Interviewer: The target is ribosomal protein uL24 from Sulfurisphaera tokodaii: MVSHKPSKQRLLLYNLPKHQRHKLLTAKLSKELQQQYGIKRLAIRKGDTVKVMRGDKDVLNFEGKVVEVNRKTGRIAIEGLTRKKADGTPVYRWIHASKVIITKLDLSDAKRKEIIERKRKAREEYLKKKEQTTEAK

The starting antibody Fv is: VH: QVQLVQSGAEVKKPGASVKVSCKAFGYTSRFYLIHWVRQAPGQGLEWVGWINFYSGGTNYAQKFQGRVTMTRDTSISTAYMELSRLRSDDTAVYYCARRKYVQLYLDIWGQGTMVTVSS VL: DIQMTQSPSSVSASVGDRVTIACRASESVGNELNWYQQRPGKAPQLLIYAANKLHSGVPSRFSGSGSGTDFTLTINSLQPEDFATYYCQQTYSPTSTFGGGTKLEIK

Predicted structure:
Amino acid sequence: MVSHKPSKQRLLLYNLPKHQRHKLLTAKLSKELQQQYGIKRLAIRKGDTVKVMRGDKDVLNFEGKVVEVNRKTGRIAIEGLTRKKADGTPVYRWIHASKVIITKLDLSDAKRKEIIERKRKAREEYLKKKEQTTEAK
Amino acid sequence: QVQLVQSGAEVKKPGASVKVSCKAFGYTSRFYLIHWVRQAPGQGLEWVGWINFYSGGTNYAQKFQGRVTMTRDTSISTAYMELSRLRSDDTAVYYCARRKYVQLYLDIWGQGTMVTVSS
Amino acid sequence: DIQMTQSPSSVSASVGDRVTIACRASESVGNELNWYQQRPGKAPQLLIYAANKLHSGVPSRFSGSGSGTDFTLTINSLQPEDFATYYCQQTYSPTSTFGGGTKLEIK
Repeated sequence: MVSHKPSKQRLLLYNLPKHQRHKLLTAKLSKELQQQYGIKRLAIRKGDTVKVMRGDKDVLNFEGKVVEVNRKTGRIAIEGLTRKKADGTPVYRWIHASKVIITKLDLSDAKRKEIIERKRKAREEYLKKKEQTTEAK
Repeated sequence: QVQLVQSGAEVKKPGASVKVSCKAFGYTSRFYLIHWVRQAPGQGLEWVGWINFYSGGTNYAQKFQGRVTMTRDTSISTAYMELSRLRSDDTAVYYCARRKYVQLYLDIWGQGTMVTVSS
Repeated sequence: DIQMTQSPSSVSASVGDRVTIACRASESVGNELNWYQQRPGKAPQLLIYAANKLHSGVPSRFSGSGSGTDFTLTINSLQPEDFATYYCQQTYSPTSTFGGGTKLEIK
């Protein structure tokens, strides 16, 4: 029965452990943001601005504010990026987080700054270890 | 004791270039930004740009695009700002200031470098 | 670049007064707004970061408020040493900008 394979694959995706689901929304920061905050990647949140870097030519390079996120699928909805249903009703074109970069951050949540600080400290420690190994050679 | 020490005052003619240095003392890390901020006599603060001291990546104010170049030499803990095609309205004190990446403020400032552009 | 507008450009007040200085951004900067004090002939010094957080060693008579586009710096019970120029700075954009400054003169 062919109908079981697709539903089984969707079920496996939705049964990921919670900590792995958080990784589904992770995207690279723009080069400017990477330089400014000292980190490379961050989980996308509603209110961020993203730019589509891969995908169909009709969405490529589209930049806009994230209006919805889906933690289970790792997809986001971007303001103004829609398609029409048969009845003409606009619905969002959901884009996977791996296909975008973050170009502006919504920092209204203080806990998000704490997350950025932890990731920055971890990255700095990694880079320090890498520099010490290189110098010792 | 962390501090930033800048090069001495400069007098230049219009059309010339100036390169101001900013040397860091007491730092144990290269993971920070150096901002450059200028202040014309009797005027307010004007942001020129920043350089990421670790990577060398830069970002400039739109007003200075094409005339400013920021560089650094990690071996001597020194950042540089070079401003070309100088005009009389570039006369100002030029400050360097440090920002750690997540620390979104300028906590350590250099003493300033006076650049005078006169014919 | 995000435009930062400060008002008033100068203010004259007496010791003990309450002084309020405004800063407006041309677009939202969230809470990424700093305040600096600059005494004549000196480099600026940080007073407040993240709109309302006092930097270490800053007297409690200084306070900041606001978010988005509109911000204020308040000095309660003005002291003689508060004679200075005050600047706001947004750090939301990678291209940071300063306000035009407010000169505080003490009678």

Where do they meet?

Designer: Around target Gln35 to Gly38, Lys104 to Leu107, and the helix from Lys113 to Glu131. H: and L: mark the binder's heavy and light chains, each numbered sequentially; target residues have no prefix. All structures and outcomes here are computed estimates, not measurements.

Interviewer: Do H:p.Leu104Asn, L:p.Gly30Glu and L:p.His55Tyr loosen the hold?

Designer: No, the predicted hold is firmer, making this candidate the incumbent. H:Asn104 replaces packing against Tyr37 with a hydrogen bond. Unlike glycine, L:Glu30 reaches the Leu107 and Ser108 backbone, and those hydrogen bonds may offset repulsion from Asp106. L:Tyr55 makes no lasting contact.

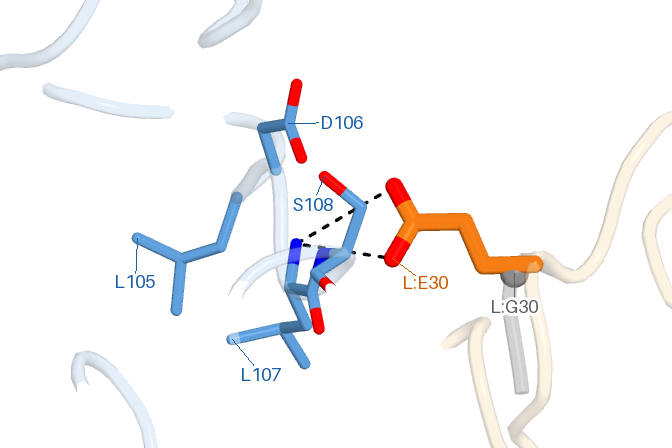
L:p.Gly30Glu beside Asp106 to Ser108, with the old side chain gray, the new orange and target residues blue. These views use one predicted model apiece and draw its polar contacts as dashes; the discussion ignores those that don't recur across predictions.

Interviewer: Would H:p.Val102Tyr with L:p.Glu30Asp be a gain or a loss?

Designer: A large predicted loss. H:Tyr102 trades Ile116 for Lys121, perhaps being too bulky for valine's place. The shorter L:Asp30 loses the Ser108 bond while keeping its charge near Asp106.

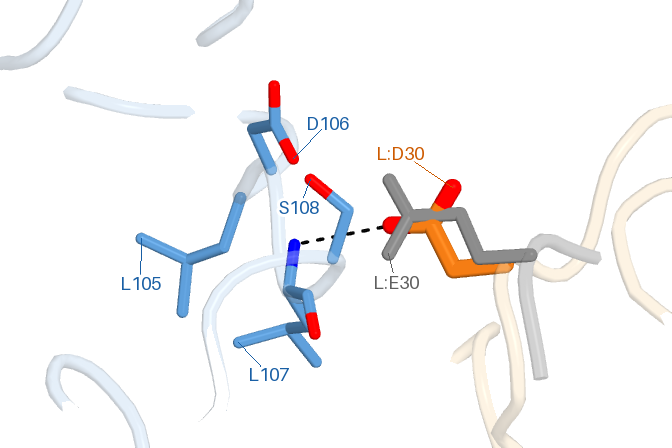
L:p.Glu30Asp beside Asp106 to Ser108.

Interviewer: Does H:p.Phe31Tyr with H:p.Tyr101Phe outperform the incumbent?

Designer: No, they are modelled on par. H:Tyr31 leaves Glu124, Leu127 and Lys128 to hydrogen-bond the Gly38 backbone, while H:Phe101 retains Tyr37 and Arg120. The exchanges may cancel out; neither mutation stays.

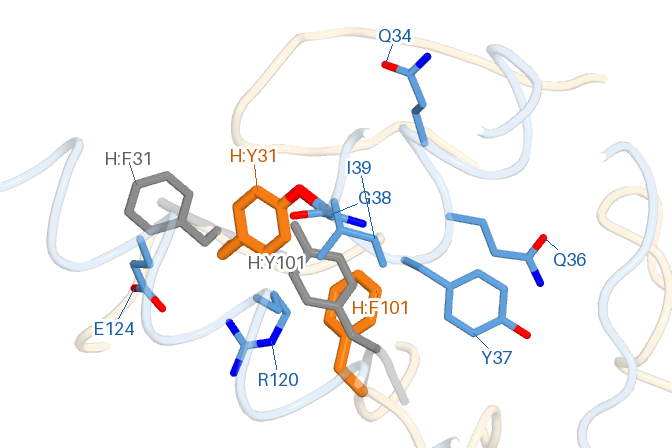
H:p.Phe31Tyr and H:p.Tyr101Phe near Tyr37, Gly38 and Arg120.

Interviewer: Do H:p.Lys100Arg, H:p.Leu106Ala and L:p.Asn52Ser weaken the hold?

Designer: No, it is predicted to strengthen, and all three are kept. None of these positions steadily touches the target, before or after. H:Tyr101 gains Gln36 and H:Val102 gains Arg120, suggesting an indirect adjustment of their loop.

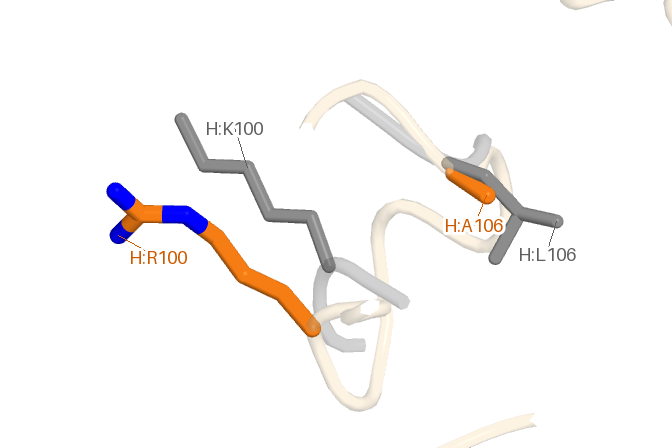
H:p.Lys100Arg and H:p.Leu106Ala, with no target residue near enough to draw.

Interviewer: Are H:p.Arg99Gln, H:p.Asn104Leu and L:p.Glu30Ser a gain or a loss?

Designer: Neither, as computed, so the incumbent stands. H:Gln99 and L:Ser30 give up hydrogen bonds to the target backbone, but H:Leu104 settles against Gln36 and Tyr37, possibly compensating.

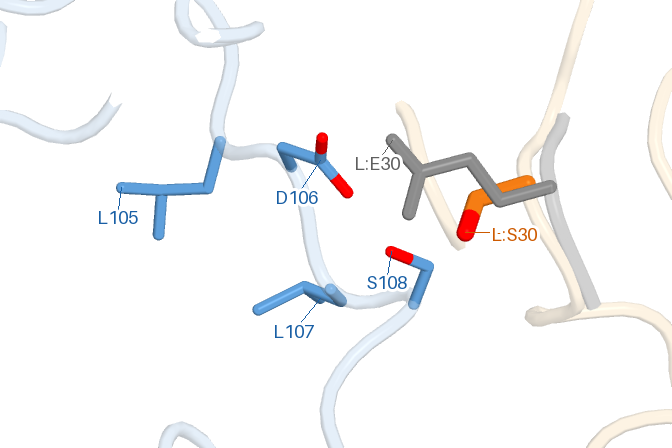
L:p.Glu30Ser near Leu107 and Ser108.

Interviewer: Is it fair to say H:p.Asn52Ser with L:p.Glu30Leu beats the incumbent?

Designer: No, its predicted binding is far worse. H:Asn52 bonds to both the backbone and side chain of Gln35; serine does neither, and H:Ser55 loses its Gln35 bond too. L:Leu30 still packs, but its side chain cannot hydrogen-bond. Either mutation could be responsible.

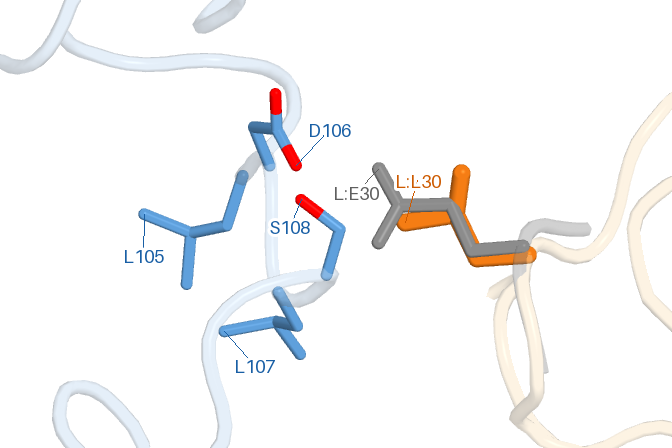
L:p.Glu30Leu beside Asp106 and Leu107.

Interviewer: Do H:p.Gln103Pro and L:p.Glu30Ser reduce the hold?

Designer: No, the modelled hold is about the same, and neither is adopted. H:Pro103, like the glutamine, has no stable contact. L:Ser30 loses the Ser108 bond but keeps the Leu107 one, and removing charge near Asp106 may balance that.

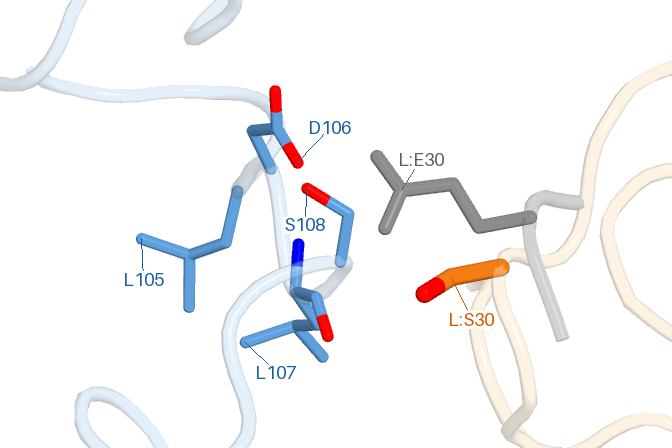
L:p.Glu30Ser beside Asp106 to Ser108.

Interviewer: Would H:p.Tyr101Phe with L:p.Glu30Ser help or hurt?

Designer: It hurts predicted binding. H:Phe101 loses Gln36, H:Arg99 loses its bond there, and L:Ser30 only grazes its loop. Yet each mutation has appeared in a neutral candidate, so the contacts don't fully explain this.

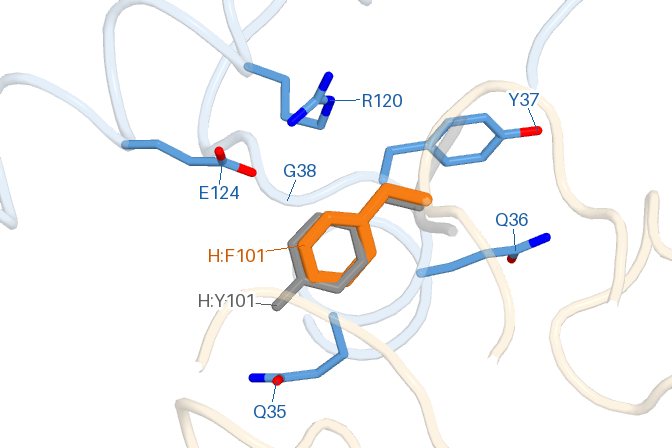
H:p.Tyr101Phe near Gln36, Tyr37 and Arg120.

Interviewer: Does the candidate with H:p.Leu33His, H:p.Tyr101Leu and H:p.Val102Lys outperform the incumbent?

Designer: No, it is predicted to fall far short. Its placement is too uncertain to interpret. Replacing H:Tyr101 and H:Val102 plausibly disrupts the packing that spans Tyr37 and the Arg120 helix, though H:His33 may contribute.

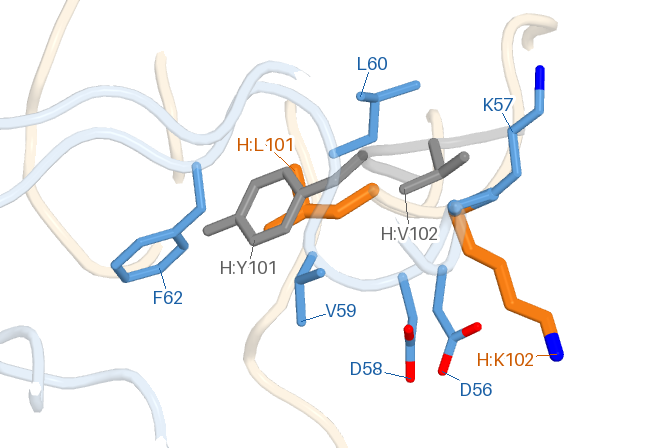
H:p.Tyr101Leu and H:p.Val102Lys near Asp56 to Leu60 and Phe62, with the old binder overlaid on the new pose.

Interviewer: Do H:p.Phe31Asn and H:p.Tyr54Lys loosen the hold?

Designer: Yes, the expected hold is much weaker. Both original rings rest on Leu127. H:Asn31 contacts only Glu124, H:Lys54 merely brushes Leu127, and the salt bridge from H:Arg30 to Glu131 disappears. This stretch of helix seems to prefer broad nonpolar cover.

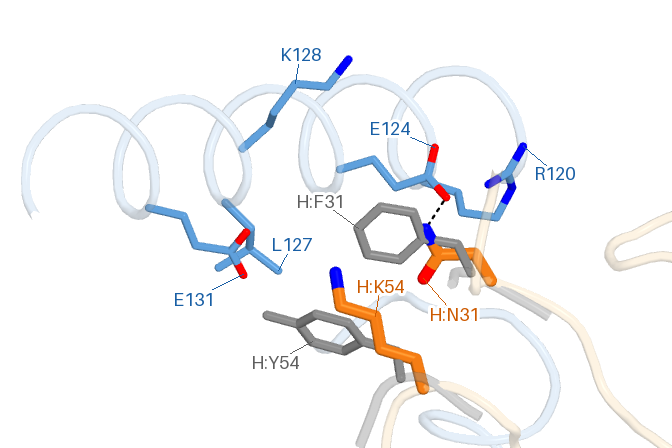
H:p.Phe31Asn and H:p.Tyr54Lys near Glu124, Leu127 and Glu131.

Interviewer: Is H:p.Val102Ser with L:p.Glu30Tyr a gain or a loss?

Designer: A slight predicted gain, and both carry forward. H:Ser102 exchanges helix packing for hydrogen bonds to Glu117 and Arg120. L:Tyr30 gives up backbone bonds but lies across Asp106 to Ser108, presumably relieving charge repulsion.

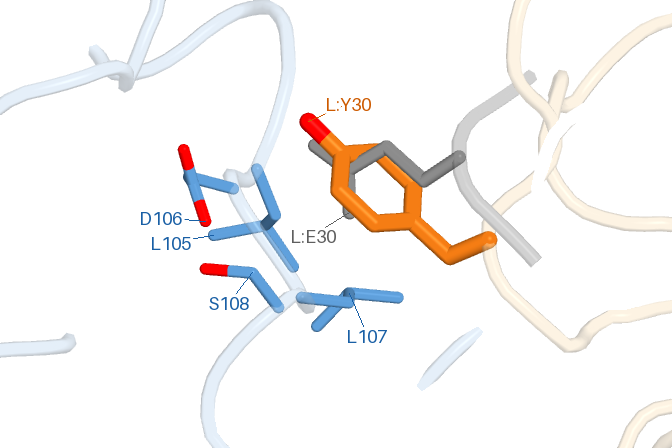
L:p.Glu30Tyr beside Asp106 to Ser108.

Interviewer: Do H:p.Arg99Trp, H:p.Tyr101Ser and H:p.Asn104Met improve on the incumbent?

Designer: No, computed performance is level, so they are dropped. H:Trp99 skims Gln36, as arginine does. H:Ser101 sheds the ring's packing, which H:Met104 may offset by pressing against Gln36 and Tyr37.

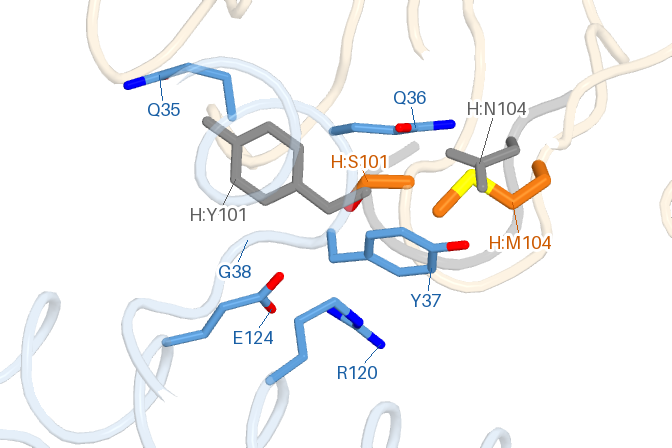
H:p.Tyr101Ser and H:p.Asn104Met near Gln36, Tyr37 and Arg120.

Interviewer: Do H:p.Ser102Val, H:p.Asn104Lys and L:p.Tyr30Ser weaken the hold?

Designer: No, the prediction hardly changes, and the incumbent remains. H:Val102 restores helix packing and H:Lys104 hydrogen-bonds to Tyr37, but little L:Ser30 surrenders most of tyrosine's contact, perhaps cancelling those additions.

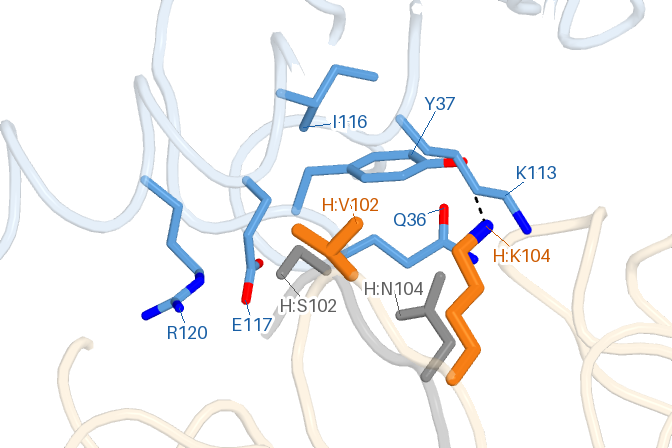
H:p.Ser102Val and H:p.Asn104Lys near Tyr37, Ile116 and Arg120.

Interviewer: Would H:p.Asn104Ala with L:p.Tyr30Asp be a gain or a loss?

Designer: A large modelled loss. H:Ala104 forfeits only faint contacts. L:Asp30 bonds to the Leu107 backbone but replaces ring packing with negative charge near Asp106. Both aspartate candidates fare badly, which implicates it without isolating it.

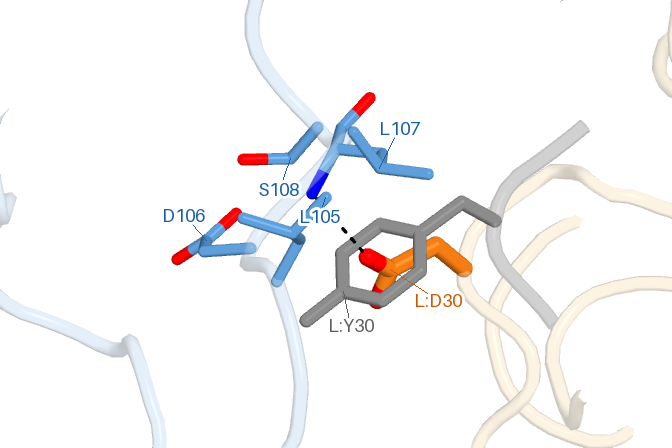
L:p.Tyr30Asp beside Asp106 and Leu107.

Interviewer: Does H:p.Ser102Val with L:p.Ser52Asn outperform the incumbent?

Designer: Yes, it is predicted to, and takes its place. H:Val102 swaps serine's bonds for packing against Ile116, Glu117 and Arg120, and its backbone bonds to Lys113. Valine probably suits the carbon-rich stems of these side chains. L:Asn52, like serine, stays off the target, though an indirect effect is possible.

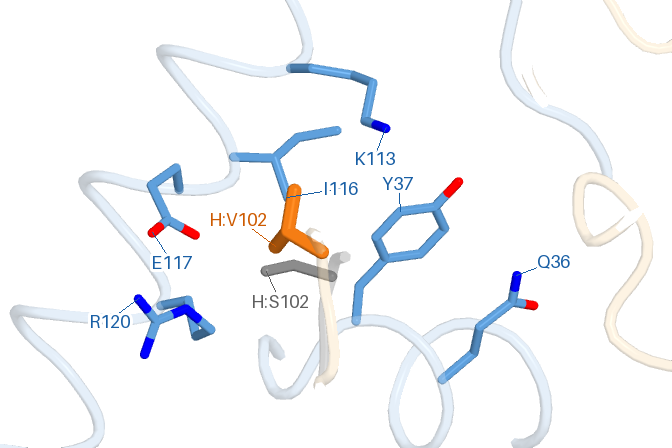
H:p.Ser102Val near Lys113, Ile116, Glu117 and Arg120.

Interviewer: Do H:p.Arg99Val, L:p.Tyr30Glu and L:p.Asn52Ser reduce the hold?

Designer: No, the predicted hold is similar, and none is kept. H:Val99 loses the Gln36 bond, L:Glu30 trades Ser108 packing for a Leu107 backbone bond, and L:Ser52 has no steady contact. New packing by H:Leu33, H:Trp50 and H:Tyr54 may compensate.

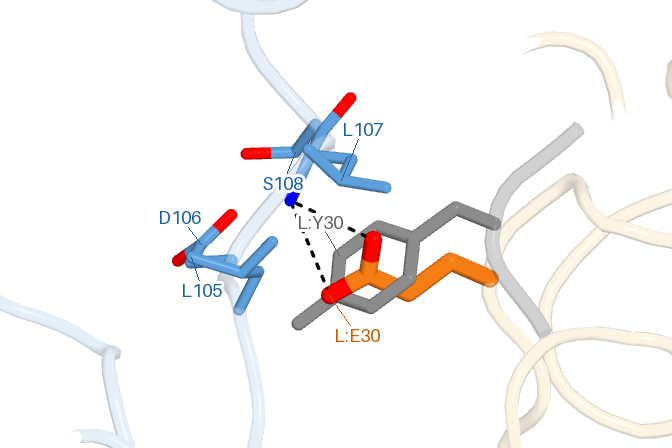
L:p.Tyr30Glu beside Asp106 to Ser108.

Interviewer: Which design is best overall?

Designer: The incumbent, with a confidently modelled interface and far better predicted binding than the start: VH: QVQLVQSGAEVKKPGASVKVSCKAFGYTSRFYLIHWVRQAPGQGLEWVGWINFYSGGTNYAQKFQGRVTMTRDTSISTAYMELSRLRSDDTAVYYCARRRYVQNYADIWGQGTMVTVSS VL: DIQMTQSPSSVSASVGDRVTIACRASESVYNELNWYQQRPGKAPQLLIYAANKLYSGVPSRFSGSGSGTDFTLTINSLQPEDFATYYCQQTYSPTSTFGGGTKLEIK

Its net mutations are H:p.Lys100Arg, H:p.Leu104Asn, H:p.Leu106Ala, L:p.Gly30Tyr and L:p.His55Tyr.

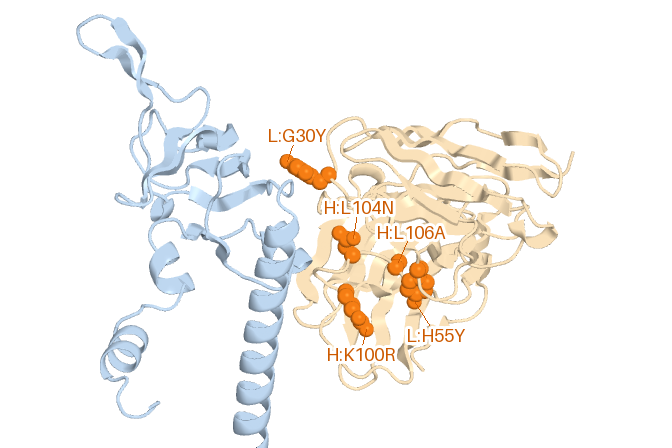
The final complex, target pale blue and binder pale orange, with side chains that differ from the start as orange spheres.

Interviewer: What does this target want from a binder?

Designer: The predictions favor aromatic H:Phe31 and H:Tyr54 over Leu127, the H:Asn52 amide bonding to Gln35, and compact, nonpolar H:Val102 against Ile116. Along Asp106 to Ser108, they favor the reach of L:Tyr30, with glutamate a workable alternative. H:Tyr101 bridges Tyr37 and Arg120, though one candidate breaks even without its ring, and H:Arg99 and H:Asn104 tolerate several replacements.

Because the mutations come in groups, individual blame is an inference. Still, the predictions argue against aspartate beside Asp106, bulky or charged replacements for H:Val102, stripping the rings from Leu127, and breaking the hydrogen bonds around Gln35.